Scientist: This site on HisH, an archaeal imidazole glycerol phosphate synthase subunit, mixes greasy side chains with charges and exposed backbone. How does a minibinder cover the former without stranding the polar groups?

The target is: MVKISIFDYGAGNIFSLQSSLQRNGAQVSIINDFEESSEVDGIVLPGVGNFDPAIISINKCKTGFSRFIEKNIPVLGICLGMEMLFEKSEEGQLAGLDIIEGEVLSLPKNLVKIPHIGWNSLEITDKKSKLFEGIPNKSWVYFVHSYYTKPKNSDIITSKSNYGVHIPASIEIDSIYCTQFHPEKSSTTGEKMIKNFINICKRSK

The starting binder is: SFLIYLRKLIRFYFRQRRKVRRAKRDGVSLKEVERRFEAAQLDLADELMASGEPPTEREMRAVNAVLEAVYDVIEEVYK

The predicted pose of the binder on its target:
């Protein structure tokens, strides 16, 4: 059984994510310290909370997190969890985890309503994406975010969504997988992505 | 059915409208109201998914319309 840890920043609203992982065959642990999980097949950084408090929480155990990255343990970063992996964010004052080159910017308030909230369709830009295996182009997913990521290397972007600008909706690089949207709230499309992530974790054991 | 789906959305709209107006009277900042709405809509998404049936495109559009309507209330109240 695939062992997956969800890191809890203390912000709540992780039940549907936990349930989706469990339905798809994962043994799930909720942790707030990476020293609590010595052997895991995957890590999920959930999408609820604020940037600076979340950074503070992870920095308390940054050595443990870095060890998982160095071992190529698959990581799924959802929304805030995706944003935290970048160098910095306009949402907060603290430096990001600096795992992915680039920055996080505010959505353009002169062009769109903020936050980007609700269902929107995806343009899948990488046919080789592991997260999107078996998912049709133009599938709908659920967004809730006020900031978007701008990777320095655009080749890692695997999907985009149109919301005033072309939002990088997902990223894949090495063992790191990210979505700006919430797969745990995206119905059957999201469920398939969760299953695909679990399969990624199985293959890397 | 779509009508049950709409009833949940309409209930959510009026609840949020009431909360936004109360927050304004209580001196709550726009930033905090936006944060509360983000949290509330995540709870709504979970509630709608509890049925087990995937939403139709019509239902997805109805969700978007209700969320946009709450945004309009926030803008009106905090302008």

Colleague: We can compare variants with the best design so far, the template. All structures and binding effects here are inferred by computation, not observed. Changes are always in the binder, and their contact partners belong to the target.

Scientist: Loop residue Pro55 rests against the target's Trp119 and Ser187. How does proline 55 to isoleucine look for binding?

Colleague: Unremarkable, with predicted binding about unchanged, so the template stays. Isoleucine keeps both contacts and adds a backbone hydrogen bond to Ser187, without evident benefit.

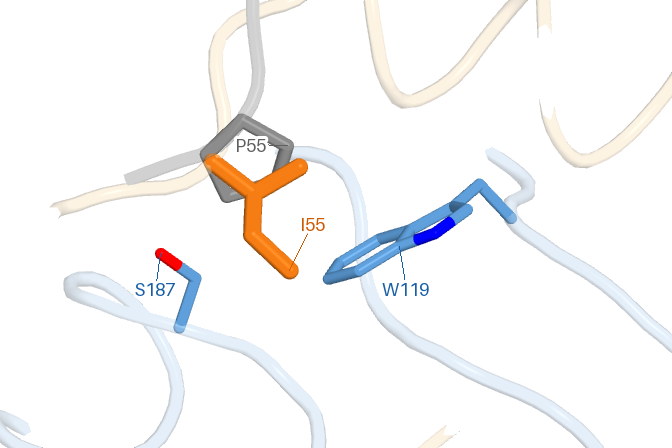
Proline 55 to isoleucine beside Trp119 and Ser187, with the old side chain gray, the new orange and target residues blue. Here and below, any dashes link polar atoms that lie close in one sampled model; some don't hold up in repeat predictions, and the text doesn't count them.

Scientist: Glu38, in helix 2, touches Pro115 and Val144. How's binding affected by glutamate 38 to methionine?

Colleague: Positively, in the prediction, making this the template. Methionine keeps those neighbors and reaches Ile117. A nonpolar chain probably suits this greasy patch better than a carboxylate.

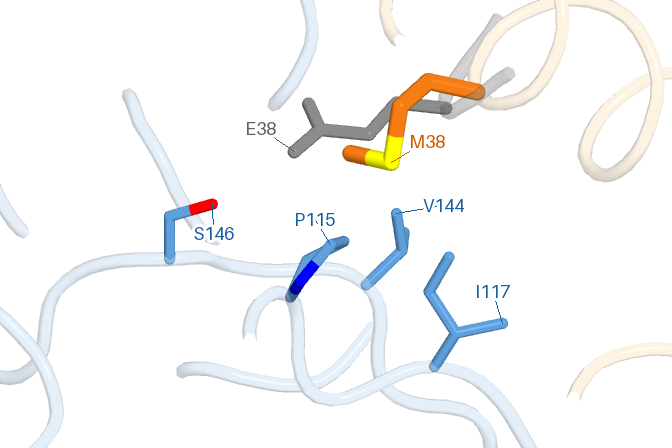
Glutamate 38 to methionine, with target Pro115, Ile117 and Val144.

Scientist: Pro55 and helix 3's Val63 both touch Trp119. Will proline 55 to isoleucine plus valine 63 to threonine bind worse?

Colleague: No, better, as modelled, and both carry forward. Each still touches Trp119, and the Ser187 hydrogen bond reappears. Since isoleucine alone is neutral on the earlier template, threonine or the combination may be responsible.

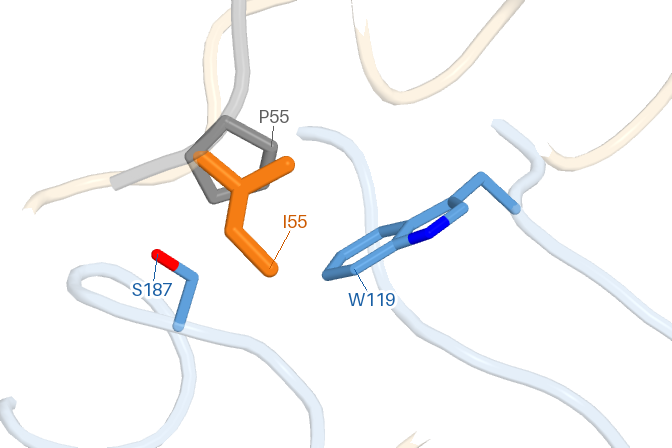
Proline 55 to isoleucine, with target Trp119 and Ser187.

Scientist: Ala45 meets Tyr142 and Lys185, while Met60 meets Trp119 and Trp140. Quick check on alanine 45 to glycine with methionine 60 to arginine: gain, loss, or wash?

Colleague: A large predicted loss. Gly45 has no steady contact. Arg60 keeps both tryptophans, but binder Glu57 and Arg61 lose Trp140. Glycine may also loosen the helix, though neither change is isolated.

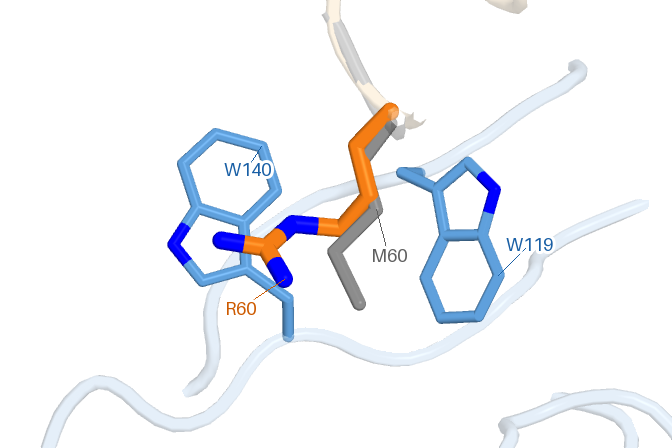
Methionine 60 to arginine, with target Trp119 and Trp140.

Scientist: Asn64 touches Trp119 and hydrogen-bonds to its backbone. How does asparagine 64 to arginine look?

Colleague: Poor; predicted binding deteriorates. Arginine keeps the bond but leans onto Trp140, and binder Glu68 loses its salt bridge to Lys113. A long, positive chain may disturb that arrangement.

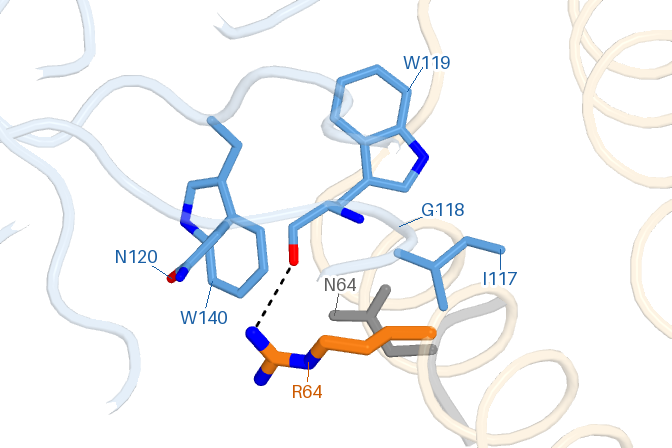
Asparagine 64 to arginine, with target Gly118, Trp119 and Trp140.

Scientist: Met60 lies against both tryptophans, and Leu67 against Ile117. How's binding affected by methionine 60 to alanine with leucine 67 to phenylalanine?

Colleague: Very negatively, by prediction. Ala60 still touches the tryptophans, though presumably covering less. Phe67 adds Gly118 and Tyr142, while binder Ala45 loses Lys185 and binder Tyr71 loses Ile114. Either change could contribute.

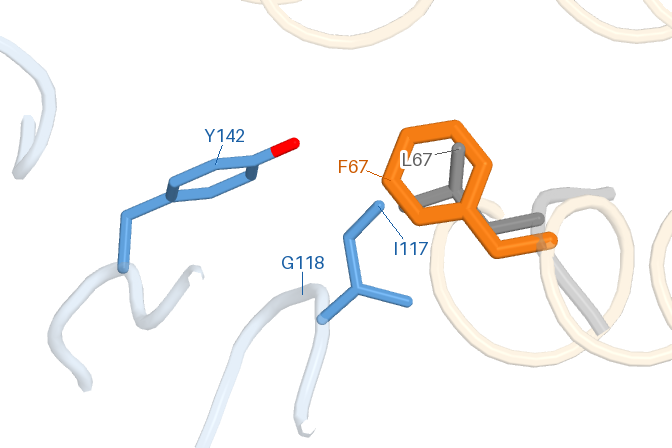
Leucine 67 to phenylalanine, with target Ile117, Gly118 and Tyr142.

Scientist: Asp46 hydrogen-bonds to target Ser16 and forms a salt bridge with Lys185. Is the aspartate 46 to tryptophan variant going to bind worse?

Colleague: Yes, it's expected to. Tryptophan lies against target Phe15 and Ser16, which apparently doesn't repay losing both polar links.

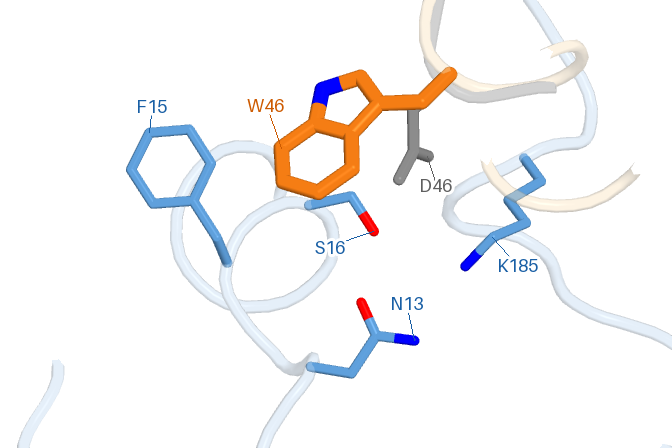
Aspartate 46 to tryptophan, with target Phe15, Ser16 and Lys185.

Scientist: Asp46 has those polar links, and Thr63 touches Trp119. Aspartate 46 to glutamate with threonine 63 to isoleucine: gain, loss, or wash?

Colleague: A large computed loss. Glutamate keeps the salt bridge but not the Ser16 bond, Ile63 retains Trp119, and binder Ala45 loses Lys185. The longer acid may fit badly, or isoleucine may be too bulky.

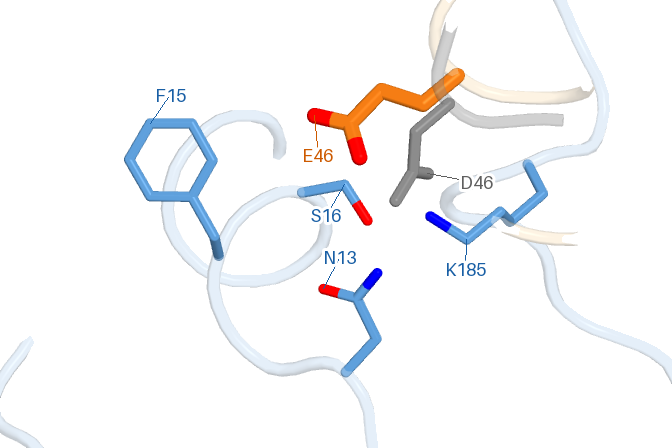
Aspartate 46 to glutamate, with target Ser16 and Lys185.

Scientist: Met49 contacts Lys185 and Ser187, and Leu67 contacts Ile117. How does methionine 49 to glutamine with leucine 67 to phenylalanine look?

Colleague: Unremarkable, with modelled binding much the same, so neither is kept. Gln49 holds only Lys185, and Phe67 again adds Gly118 and Tyr142. That tolerance suggests Ala60 is the costlier change in the earlier pair.

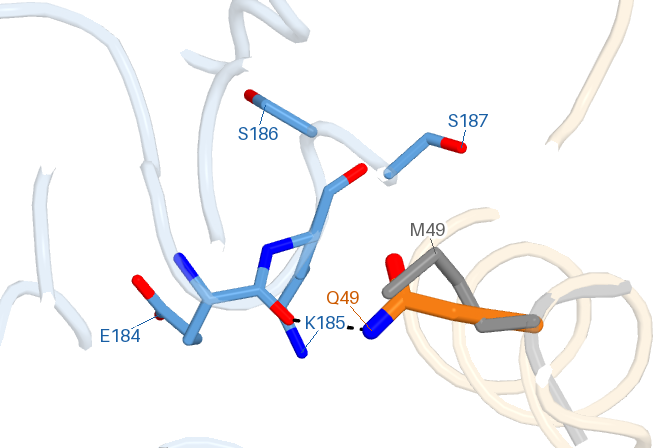
Methionine 49 to glutamine, with target Lys185 and Ser187.

Scientist: Met38 touches Pro115 and Val144. Gln41 touches Ile117 and Val144 and hydrogen-bonds to Tyr142. How's binding affected by methionine 38 to valine with glutamine 41 to phenylalanine?

Colleague: Negatively, as predicted. Both positions lose Val144, and Phe41 meets Ile117 and Tyr142 without the hydrogen bond. Neighboring binder residues lose contacts too. Valine may be too short, or the ring may displace the helix.

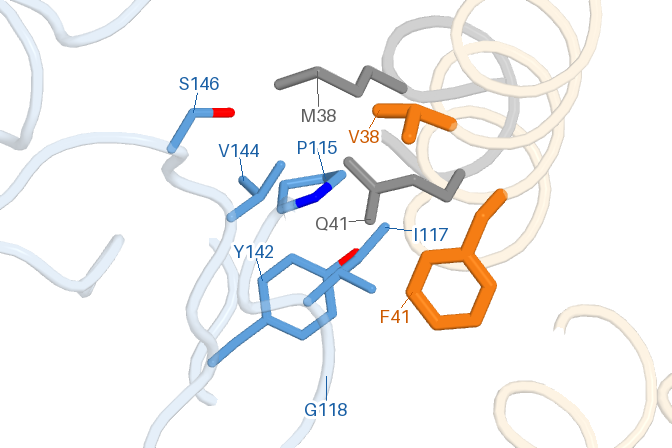
Methionine 38 to valine and glutamine 41 to phenylalanine, with target Pro115, Ile117, Tyr142 and Val144.

Scientist: Ala39 has no lasting contact, while Met60 sits on the tryptophans. Will alanine 39 to arginine with methionine 60 to lysine bind worse?

Colleague: No, about equally in the prediction, so the template stands. Arg39 finds no steady partner. Lys60 keeps both tryptophans, its long hydrocarbon stem plausibly substituting for methionine.

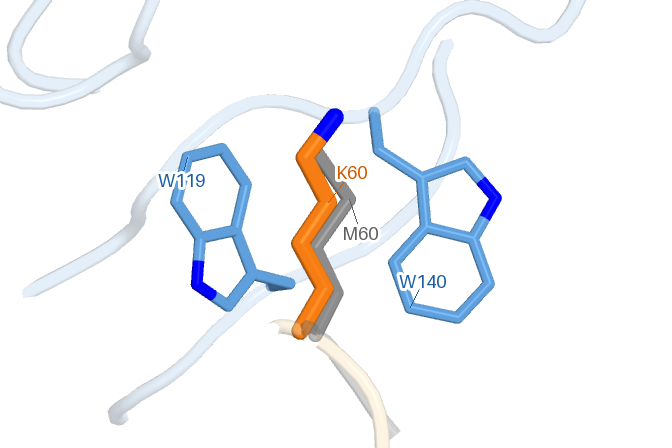
Methionine 60 to lysine, with target Trp119 and Trp140.

Scientist: Asn64 bonds to Trp119's backbone, and Glu75 just grazes Lys113. Asparagine 64 to leucine with glutamate 75 to glutamine: gain, loss, or wash?

Colleague: A predicted loss. Leucine touches Gly118, Trp119 and Trp140, but its side chain cannot hydrogen-bond, and Gln75 has no stable contact. The missing bond is the likelier cause, though it isn't isolated.

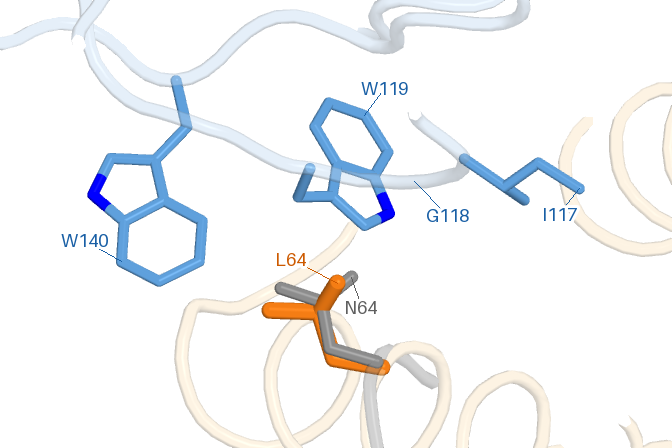
Asparagine 64 to leucine, with target Gly118, Trp119 and Trp140.

Scientist: Glu68 lies along Lys113, forming a salt bridge. How does glutamate 68 to aspartate look?

Colleague: Unremarkable; expected binding hardly moves, and the template stays. The shorter acid only brushes Lys113, so this bridge seems dispensable, perhaps because binder Asp72 also pairs with that lysine.

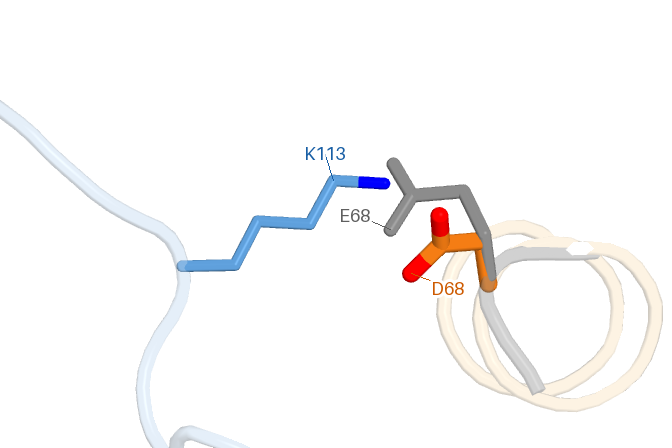
Glutamate 68 to aspartate, with target Lys113.

Scientist: Met49 rests on Lys185 and Ser187, and Met60 on the tryptophans. How's binding affected by methionine 49 to glutamine with methionine 60 to lysine?

Colleague: It isn't, really, as modelled, and neither carries forward. Gln49 trades Ser187 for a hydrogen bond to Glu184's backbone, while Lys60 keeps both rings. Both positions seem to accept long polar chains.

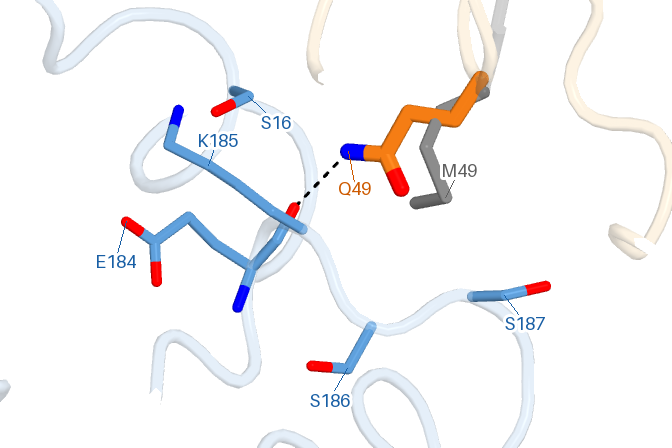
Methionine 49 to glutamine, with target Glu184, Lys185 and Ser187.

Scientist: Ala45 nestles against Tyr142 and Lys185, and Asn64 bonds to Trp119. Will alanine 45 to tryptophan with asparagine 64 to tyrosine bind worse?

Colleague: Yes, far worse, by prediction. The binder's placement is too uncertain to describe new contacts. Large rings may simply not fit, but either change could be responsible.

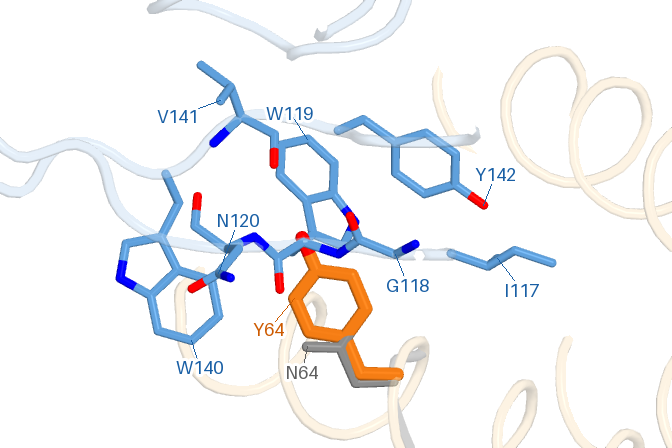
Asparagine 64 to tyrosine, overlaid on the template's pose, with target Trp119, Trp140 and Tyr142.

Scientist: Ile55 contacts Trp119 and Ser187, and Arg61 contacts Trp140. Isoleucine 55 to leucine with arginine 61 to tryptophan: gain, loss, or wash?

Colleague: A computed loss. Both keep their partners, including the backbone bond to Ser187, so the contacts don't explain it.

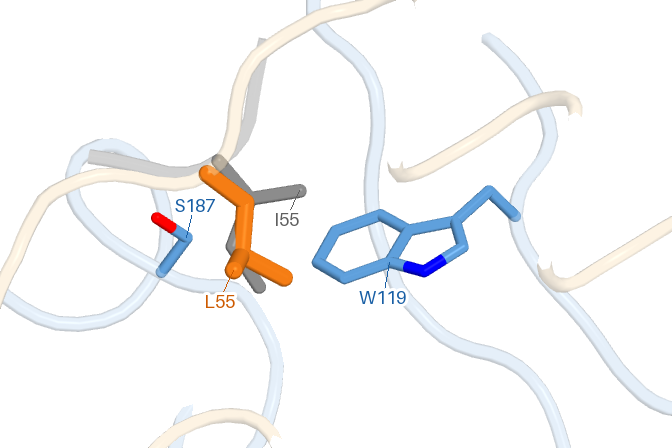
Isoleucine 55 to leucine, with target Trp119 and Ser187.

Scientist: Glu34 has no steady partner, while Gln41 touches Ile117 and Val144 and bonds to Tyr142. How does glutamate 34 to lysine with glutamine 41 to alanine look?

Colleague: Promising: predicted binding improves, and both are kept. Lys34 touches Ile114 and Pro115 and hydrogen-bonds to Ile114's backbone. Ala41 retains Ile117 and bonds to Tyr142 through its own backbone. Binder Met38, Leu42 and Asp43 gain target His145, His182 and Asn13, respectively. Helix 2 may settle closer, though neither change can be credited alone.

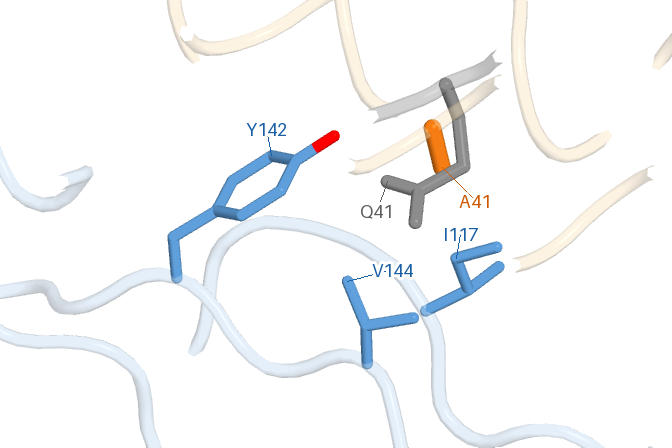
Glutamine 41 to alanine, with target Ile117, Tyr142 and Val144.

Scientist: Which design ranks highest overall?

Colleague: That one, carrying Lys34, Met38, Ala41, Ile55 and Thr63. It is predicted to bind far better than the start, with a confidently modelled interface.

Its sequence is: SFLIYLRKLIRFYFRQRRKVRRAKRDGVSLKEVKRRFMAAALDLADELMASGEPITEREMRATNAVLEAVYDVIEEVYK

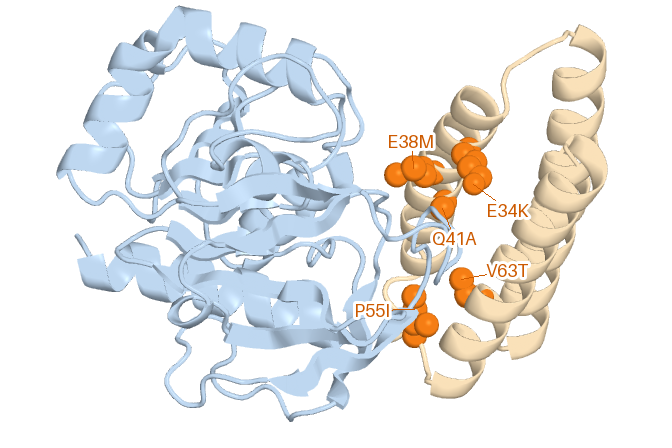
The final complex, with the target pale blue, the binder pale orange and side chains differing from the start as orange spheres.

Scientist: What does this target want from a binder?

Colleague: The predictions favor nonpolar cover with well-placed polar links. On helix 2, that means methionine at 38 against target Pro115 and Val144, Lys34 together with a small Ala41, alanine at 45, and Asp46 linking target Ser16 and Lys185. Around the target's tryptophans, they favor binder Ile55 together with Thr63, a long chain such as methionine or lysine at 60, and compact Asn64 bonding to the backbone. Binder positions 39, 49, 67 and 68 look more forgiving.

They disfavor tryptophan at 46 and arginine at 64. With less certainty, since these come from paired changes, they also warn against glycine or tryptophan at 45, glutamate at 46, alanine at 60, leucine or tyrosine at 64, Val38 with Phe41, and Leu55 with Trp61.